# Shaping an antibody Fv against an anti-sigma factor antagonist

This site on an anti-sigma factor antagonist from Streptosporangiales poses a mixed chemical problem. Exposed leucines and a methionine lie on helices beside histidines, glutamines and charged residues, so a binder has to cover nonpolar surface without leaving buried polar groups unpaired. Nothing here was measured: all structures and effects on binding are a model's predictions.

Target sequence: MPSLTFSSQHLPGVTVIAVAGTIDTTTAHLLDDYIRRTCHHGDHIVLDLSEVPYMRGSALHVLLQTHLATQRDGAALHLASLQPGPARLLRVTEVEGMLNVHQGVEQAIRAALQAARPSPVGGPVS

Starting Fv: VH: QVQLVQSGAEVKKPGASVKVSCKGSGYNFTQYLIHWVRQAPGQRLEWIGEIISVVSDAKYNQKFKGRVTLTVDISASTAYMELSSLRSEDTAVYYCARKLILKNIGFDIWGQGTLVTVSS VL: DVVMTQSPLSLPVTPGEPASISCRSSQSLLGFFGGILLNWYLQKPGQSPQLLIYGDSNRASGVPDRFSGSGSGTDFTLKISRVEAEDVGVYYCMQSRYSPFTFGQGTKVEIK

Structure prediction before any mutation:
Amino acid sequence: MPSLTFSSQHLPGVTVIAVAGTIDTTTAHLLDDYIRRTCHHGDHIVLDLSEVPYMRGSALHVLLQTHLATQRDGAALHLASLQPGPARLLRVTEVEGMLNVHQGVEQAIRAALQAARPSPVGGPVS
Amino acid sequence: QVQLVQSGAEVKKPGASVKVSCKGSGYNFTQYLIHWVRQAPGQRLEWIGEIISVVSDAKYNQKFKGRVTLTVDISASTAYMELSSLRSEDTAVYYCARKLILKNIGFDIWGQGTLVTVSS
Amino acid sequence: DVVMTQSPLSLPVTPGEPASISCRSSQSLLGFFGGILLNWYLQKPGQSPQLLIYGDSNRASGVPDRFSGSGSGTDFTLKISRVEAEDVGVYYCMQSRYSPFTFGQGTKVEIK
Repeated sequence: MPSLTFSSQHLPGVTVIAVAGTIDTTTAHLLDDYIRRTCHHGDHIVLDLSEVPYMRGSALHVLLQTHLATQRDGAALHLASLQPGPARLLRVTEVEGMLNVHQGVEQAIRAALQAARPSPVGGPVS
Repeated sequence: QVQLVQSGAEVKKPGASVKVSCKGSGYNFTQYLIHWVRQAPGQRLEWIGEIISVVSDAKYNQKFKGRVTLTVDISASTAYMELSSLRSEDTAVYYCARKLILKNIGFDIWGQGTLVTVSS
Repeated sequence: DVVMTQSPLSLPVTPGEPASISCRSSQSLLGFFGGILLNWYLQKPGQSPQLLIYGDSNRASGVPDRFSGSGSGTDFTLKISRVEAEDVGVYYCMQSRYSPFTFGQGTKVEIK
């Protein structure tokens, strides 16, 4: 039976979630629930999808809705390490340009850490 | 030139329906949500709902649930709002506005508005 | 629904002088992930609304530096450092933290 499993790591202002398994209508709520239970207040999110070999078209709805939900709460969602099949699905549906997609997890983490840094605005006021 | 162009003013009787169109041009239509907002005479702005074009997912202000339907024709770069069972209280200017899916930066471009008048 | 309350509702101004508009929400607009989900719009006479400020304090593209936003989780302020004649219209705050999105009553800014 296909399943969806998770593990996480916390960095300053960033939660990294490794996802393994299939993303479809029967598993999508597990991803949403895990994100909400695991992410610290104010964190940007990186999804490592390197162990997700299969996504159905319903996964597009979930990823877009998750992305918009994180934005509504003032954060950003980053996707990393899409396998060829899932990557093709995002590309042919033109969804790839609507999400923060990175080739690898390291690039996604770097982008998320940069976004989480406070703006370098004004030194000490004298 | 980035714009949203709405259909023209409508006069309707109570109990009828109206369908307002909102055509996007000068940008990649699928990269944005379309939101709908109305403004009754002398009143504040009121959010109606939103739609994600590429997957046709709509969310509604519960006040309008059951009477409003949001749809999109991607090939025409056009969003539609249909409001049924019209009442005199629905007399308002109806706006569409876009919101970038990638980043939450607000409603950066608005249509010109469509006056819908409901009178007996 | 989150109630958004603006003050004042009418603001006559002299060109070149500063102006300040308050907005209060009935619930905190601090998102679960830390964003402050409050926007400001200006509706000039006879026009559609236009975005001024998003995320409490970020100016939208093309908005002059004389506009600034600030606030806490429930109390927000829009400031115009030097009002110009083109700034007349109705200013609205809007929260996007909770569905449905809700607007304040509007503050009508006009030249006296």

Numbering is sequential along each chain, not by an antibody scheme. Binder residues carry a VH or VL label, and unlabelled residues belong to the target.

At the start, CDR-H1 and CDR-H2 covered Leu60, Leu64 and Leu68, the CDR-H3 backbone hydrogen-bonded to His67 and Gln71, and VL met Arg72 and Asp73. Each variant was made from the running best, initially this design, and compared with it.

## CDR-H3 and the surrounding loops

The first variant combined VH Val55 to Leu with VH Ile101 to Asn, and it ranked far worse. The valine had rested against Leu60, His61 and Leu64, while the isoleucine lay on Met98 and bonded through its backbone to His67 and Gln71. The variant could not be placed reliably on the target. A polar amide may suit Met98 poorly, but neither substitution was isolated.

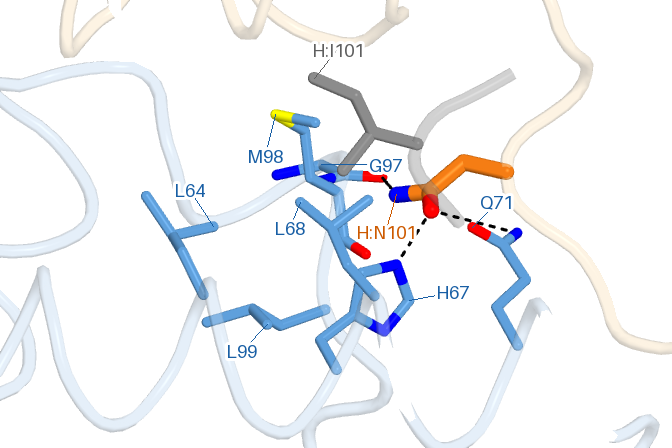
VH Ile101 to Asn near His67, Gln71 and Met98, with the old side chain gray, the new one orange and target residues blue. Here and below, any dashes link polar atoms that lie close in one sampled model; the description keeps to bonds found in a majority of the models.

VH Leu102 to Ile, VL Gly35 to Asp and VL Arg97 to Ile were together predicted to weaken binding greatly. VH Leu102 had contacted Met98 and Leu99, VL Gly35 had grazed Gly74, and VL Arg97 had formed a salt bridge with Asp73. Isoleucine cannot supply that charge, but with no dependable model of the complex, the cause remained open.

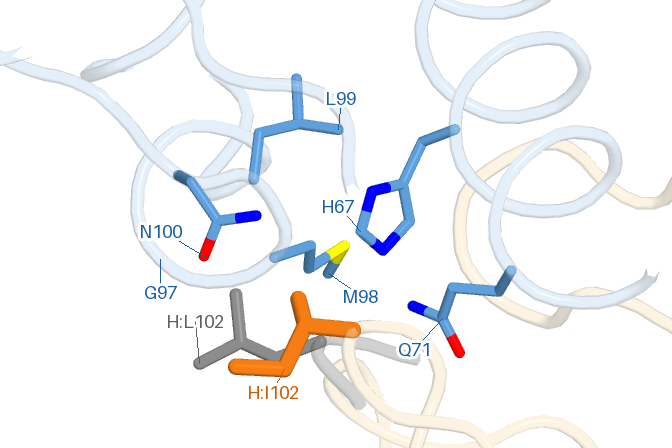
VH Leu102 to Ile, overlaid on the earlier design's pose, near His67, Gln71, Met98 and Leu99.

With VH Leu102 to Lys and VL Gly31 to Thr, computed binding went up sharply, making this the running best. The lysine gave up Leu99 but kept the Met98 contact and the backbone bonds to His67 and Gln71. In CDR-L1, threonine settled against Asp73 and Gly74, where glycine had hardly reached the target. VH Gln31 also engaged Met98 and the Glu94 backbone, while VL Phe33 left Ala75. Filling space beside Asp73 plausibly helped, though the gain belonged to the pair.

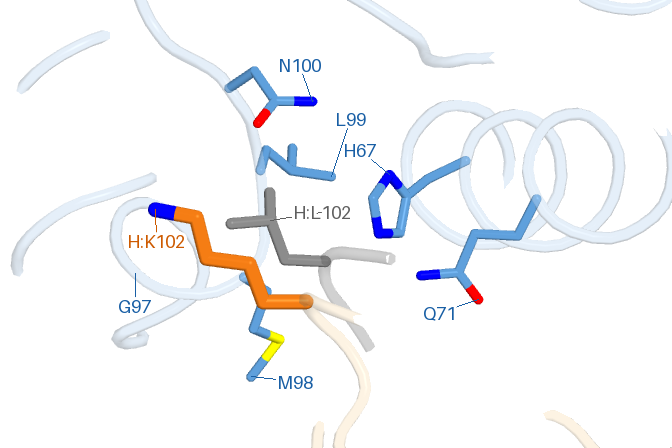
VH Leu102 to Lys beside His67, Gln71, Met98 and Leu99.

VL Ser99 to Leu, in CDR-L3, ranked better and was carried forward. Serine had made no lasting contact, whereas leucine lay against Arg72. Arginine has a hydrocarbon stem and a flat head that can both accept nonpolar packing, which probably explains the gain.

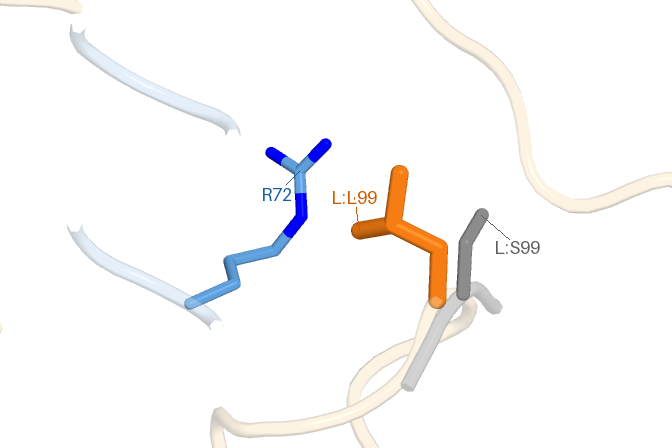
VL Ser99 to Leu beside Arg72.

## CDR-H2, the helical face and its borders

VH Val55 to Ile left computed binding about the same, and the valine stayed. Isoleucine held His61 and Leu64 but lost Leu60, suggesting that an extra carbon was tolerated without adding useful contact.

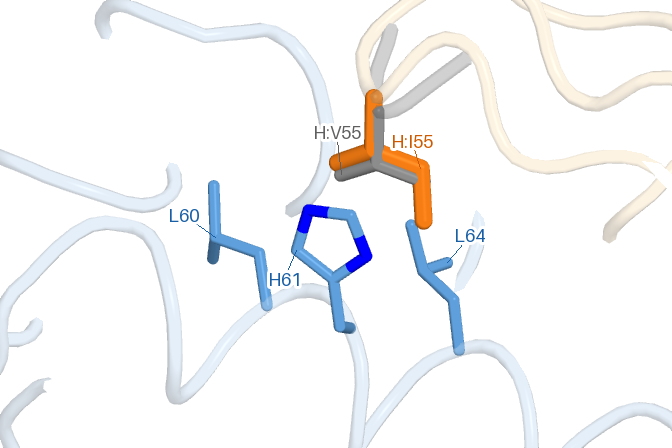
VH Val55 to Ile facing Leu60, His61 and Leu64.

The aromatic trio of VH Val54 to Phe, VL Phe33 to Tyr and VL Leu99 to Tyr was computed to be strongly unfavorable. VH Phe54 kept Val95 but traded Met98 for Leu60 and Thr93, while VH Ile52 lost Leu64 and VH Val55 lost Leu60. The tyrosines added hydrogen bonds to the Gly13 backbone and to Arg72, respectively. Disturbed CDR-H2 packing may have outweighed those bonds.

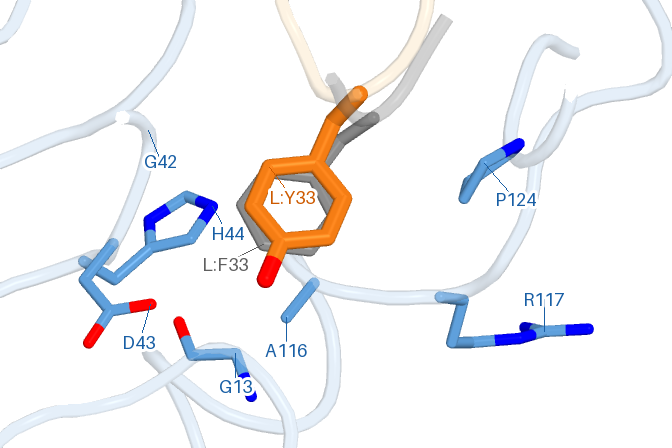
VL Phe33 to Tyr among Gly13, Gly42, His44 and Ala116.

A variant carrying VH Thr30 to Arg, VH Gln31 to Arg and VH Leu100 to Lys ranked about level and was not kept. In CDR-H1, VH Arg30 replaced a hydrogen bond to Glu94 with a salt bridge and bonded to the Thr93 backbone. However, VH Arg31 largely gave up the glutamine's hold on Glu94 and Met98, so gain and loss may have cancelled. Neither residue at VH position 100 made steady contact.

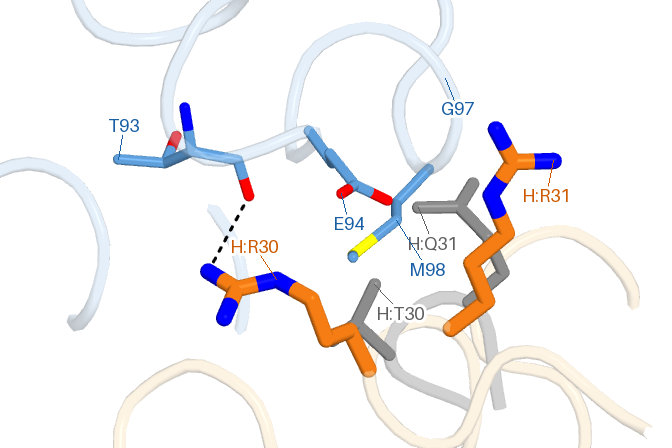
VH Thr30 to Arg and VH Gln31 to Arg near Thr93, Glu94 and Met98.

After VH Val55 to Trp and VH Lys59 to Thr, computed binding went down steeply. Tryptophan retained Leu60 but not His61 or Leu64, and neighboring VH Val54 lost Val95. Threonine dropped the lysine's faint contacts with Gln65 and Arg72. The indole was probably too bulky for the valine's place against the helix, although it was not tried alone.

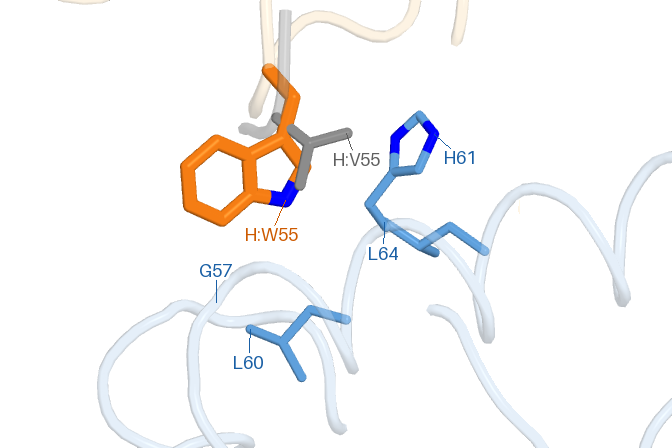
VH Val55 to Trp near Leu60, His61 and Leu64.

## The VL rim and the VH contacts beside it

Pairing VL Thr31 to Met with VL Arg97 to Ile was predicted to weaken binding. Methionine covered Asp73 and Gly74 as threonine had. In this running best, VL Arg97 only brushed His41 and Arg72, and isoleucine still brushed Arg72. These small contact changes did not explain the decline.

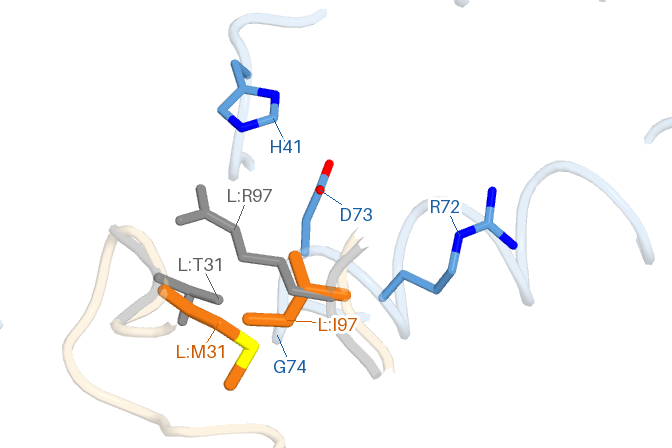
VL Thr31 to Met and VL Arg97 to Ile around His41, Arg72, Asp73 and Gly74.

VH Leu33 to Ile with VH Ile52 to Phe ranked far worse. Both positions still met Leu68, and the phenylalanine kept Leu64. Elsewhere, VH Lys59 gained a bond to Gln65, but VH Gln31 lost Met98, VH Val54 lost Val95 and VL Phe101 lost Arg72. Reshaping central side chains may have shifted the fit of the surrounding loops.

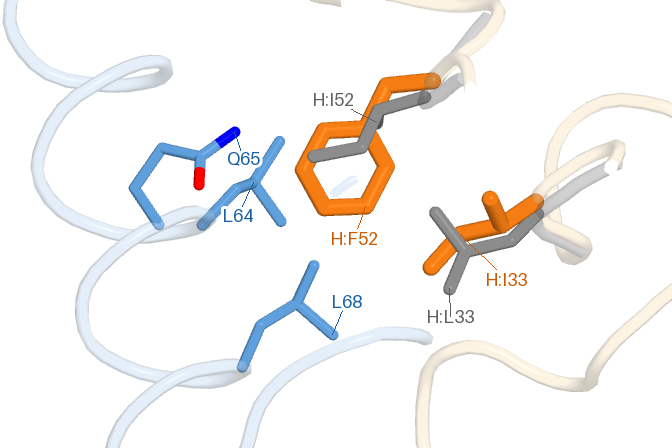
VH Ile52 to Phe and VH Leu33 to Ile facing Leu64, Gln65 and Leu68.

VH Leu33 to Ile, this time with VH Val55 to Glu and VL Phe33 to Leu, was computed to be highly unfavorable. The isoleucine scarcely reached Leu68. Glutamate hydrogen-bonded to His61 and Gln65 but left Leu60, and nearby VH residues lost packing on Leu64, Val95 and Met98. VL Leu33 kept His44 while exchanging Gly13 and Ala116 for Gly42. Stripping water from a carboxylate beside leucines may have cost more than its bonds returned.

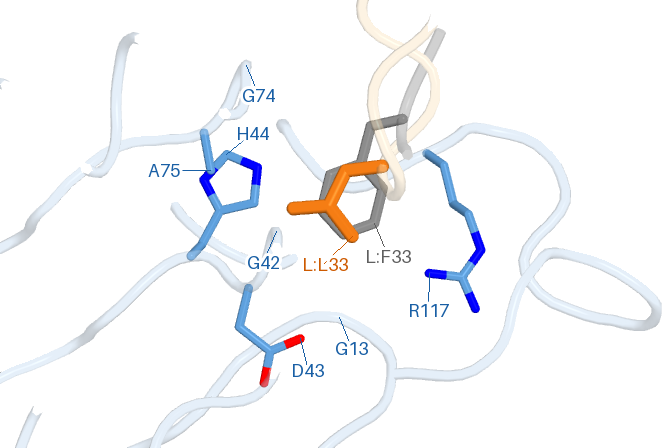
VL Phe33 to Leu near Gly13, Gly42 and His44.

Combining VH Val55 to Ile, VL Phe33 to Ser and VL Leu37 to Val left predicted binding essentially unchanged, and the running best stood. Serine replaced the ring's packing with a bond to the Gly74 backbone, and VL Thr31 gained one to the Asp73 backbone. VL Val37 only skimmed Arg72, VH Ile55 again missed Leu60, and VH Asp57 stopped packing against His61. The new bonds may have compensated, and the ring appeared dispensable in this setting.

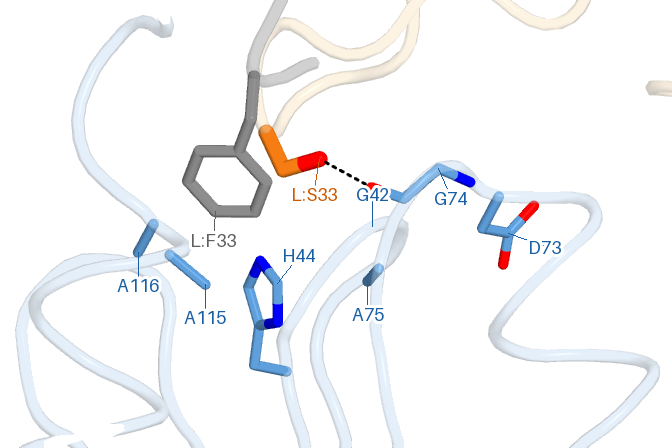
VL Phe33 to Ser near His44, Asp73 and Gly74.

## The CDR-H3 tip

On its own, VH Lys102 to Pro ranked worse. Contact with Met98 survived and VH Ile52 picked up Gln65, but the substituted residue's backbone bonds to His67 and Gln71 disappeared. Proline lacks an amide hydrogen and restricts backbone geometry, a likely reason for the loss.

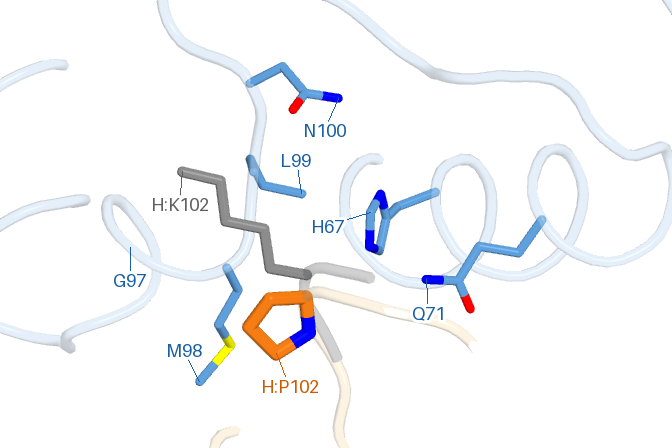
VH Lys102 to Pro beside His67, Gln71 and Met98.

VH Ile101 to Asp was predicted to weaken binding severely. Isoleucine had supplied Met98 packing and backbone bonds, whereas aspartate yielded no trustworthy bound structure. Together with the earlier asparagine variant, this suggested that short polar side chains suit this largely nonpolar spot poorly.

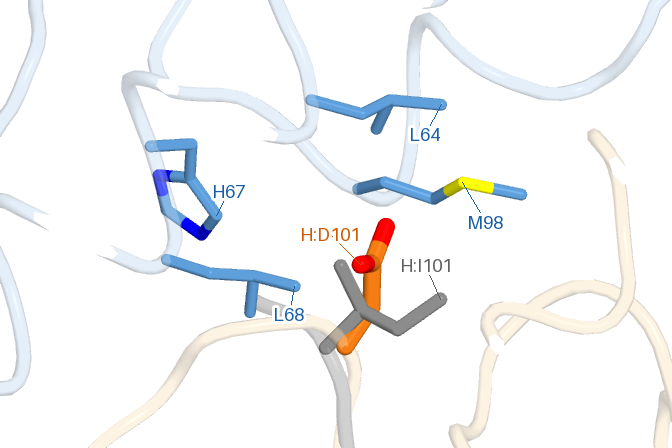
VH Ile101 to Asp, overlaid on the earlier design's pose, near Leu64, His67, Leu68 and Met98.

## Around the target's charged residues

With VL Thr31 to Lys and VL Leu99 to Asp, computed binding went far down. Lysine preserved the contacts with Asp73 and Gly74. Aspartate exchanged leucine's packing on Arg72 for a salt bridge, and VH Lys59 came near the same arginine. An exposed ion pair may have been worth less than the packing it replaced, though the two substitutions were not separated.

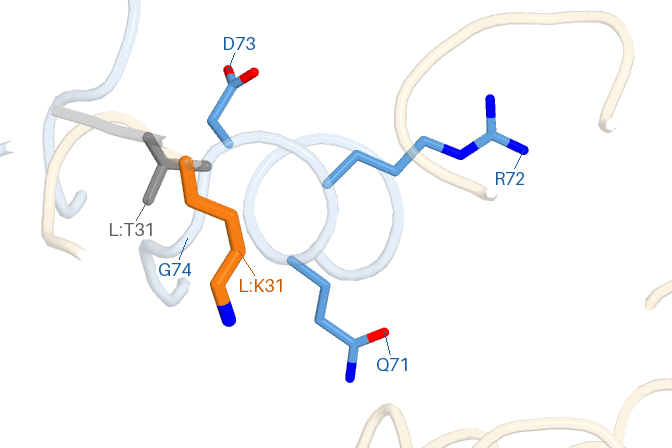
VL Thr31 to Lys near Arg72, Asp73 and Gly74.

VH Ser53 to Pro, VL Phe32 to Arg and VL Asp56 to Leu were jointly computed to be favorable, and the variant became the running best. None of the old residues had made steady contact. VL Arg32 formed a salt bridge with Asp43, bonded to the His41 backbone and lay against Gly42, while VL Leu56 in CDR-L2 reached Gly122. VH Pro53 stayed off the target. The wider footprint plausibly helped, even with VH Lys59 close to the like charge of Arg72.

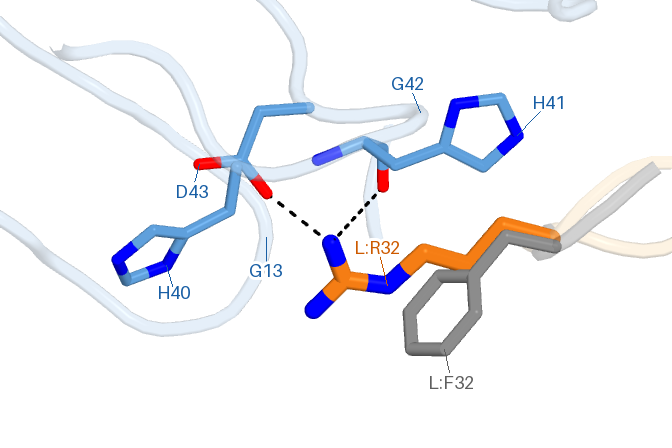
VL Phe32 to Arg beside His41, Gly42 and Asp43.

VH Glu50 to Arg with VH Ile101 to Trp ranked far worse. Tryptophan kept the isoleucine's contacts, added packing on Leu64, His67 and Leu68, and made further hydrogen bonds. Yet VH Val55 lost Leu60, and VH Lys99 lost its bond to Gln71. VH Arg50 only grazed Leu68 and reversed a charge that had sat near Arg72. Either crowding or that reversal could have outweighed the new contacts.

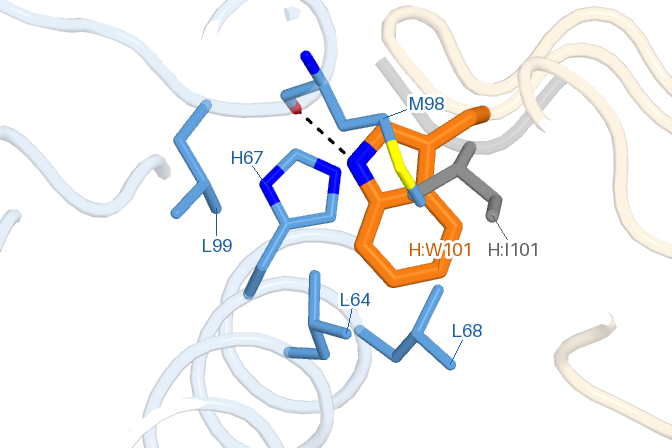
VH Ile101 to Trp among Leu64, His67, Leu68 and Met98.

## The whole interface

The overall best carried VH Ser53 to Pro, VH Leu102 to Lys, VL Gly31 to Thr, VL Phe32 to Arg, VL Asp56 to Leu and VL Ser99 to Leu. It ranked far better than the start, with a confidently predicted interface.

Final Fv: VH: QVQLVQSGAEVKKPGASVKVSCKGSGYNFTQYLIHWVRQAPGQRLEWIGEIIPVVSDAKYNQKFKGRVTLTVDISASTAYMELSSLRSEDTAVYYCARKLIKKNIGFDIWGQGTLVTVSS VL: DVVMTQSPLSLPVTPGEPASISCRSSQSLLTRFGGILLNWYLQKPGQSPQLLIYGLSNRASGVPDRFSGSGSGTDFTLKISRVEAEDVGVYYCMQSRYLPFTFGQGTKVEIK

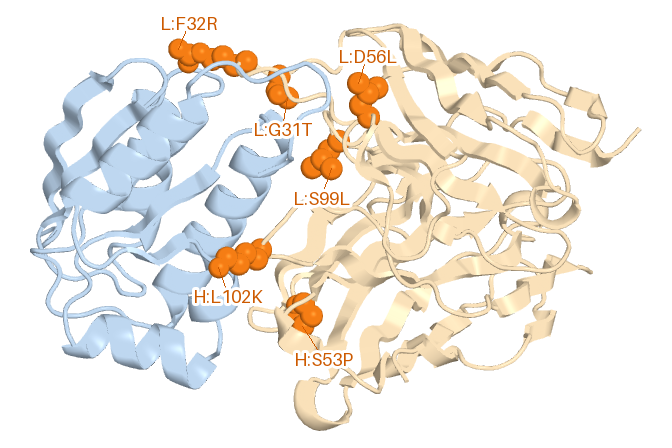
The final complex, with the target pale blue, the binder pale orange and side chains that differ from the start as orange spheres.

The predictions favor a center of modest aliphatic side chains: VH Leu33, VH Ile52, VH Val54, VH Ile101 and valine or isoleucine at VH position 55, covering the target's leucines, Val95 and Met98. They also favor a CDR-H3 backbone free to bond with His67 and Gln71 at VH positions 101 and 102. At the rim, VL Leu99 against Arg72 has the most direct support. VL Thr31 at Asp73, VL Arg32 at Asp43, VL Leu56 at Gly122 and VH Lys102 were favored within combinations.

The same predictions argue against aspartate at VH position 101 and proline at VH position 102. Less certainly, they disfavor aromatic bulk in the center, charge reversal at VH position 50, and acids at VH position 55 or VL position 99. New hydrogen bonds and salt bridges tended to rank well when they extended the interface and left its central packing intact.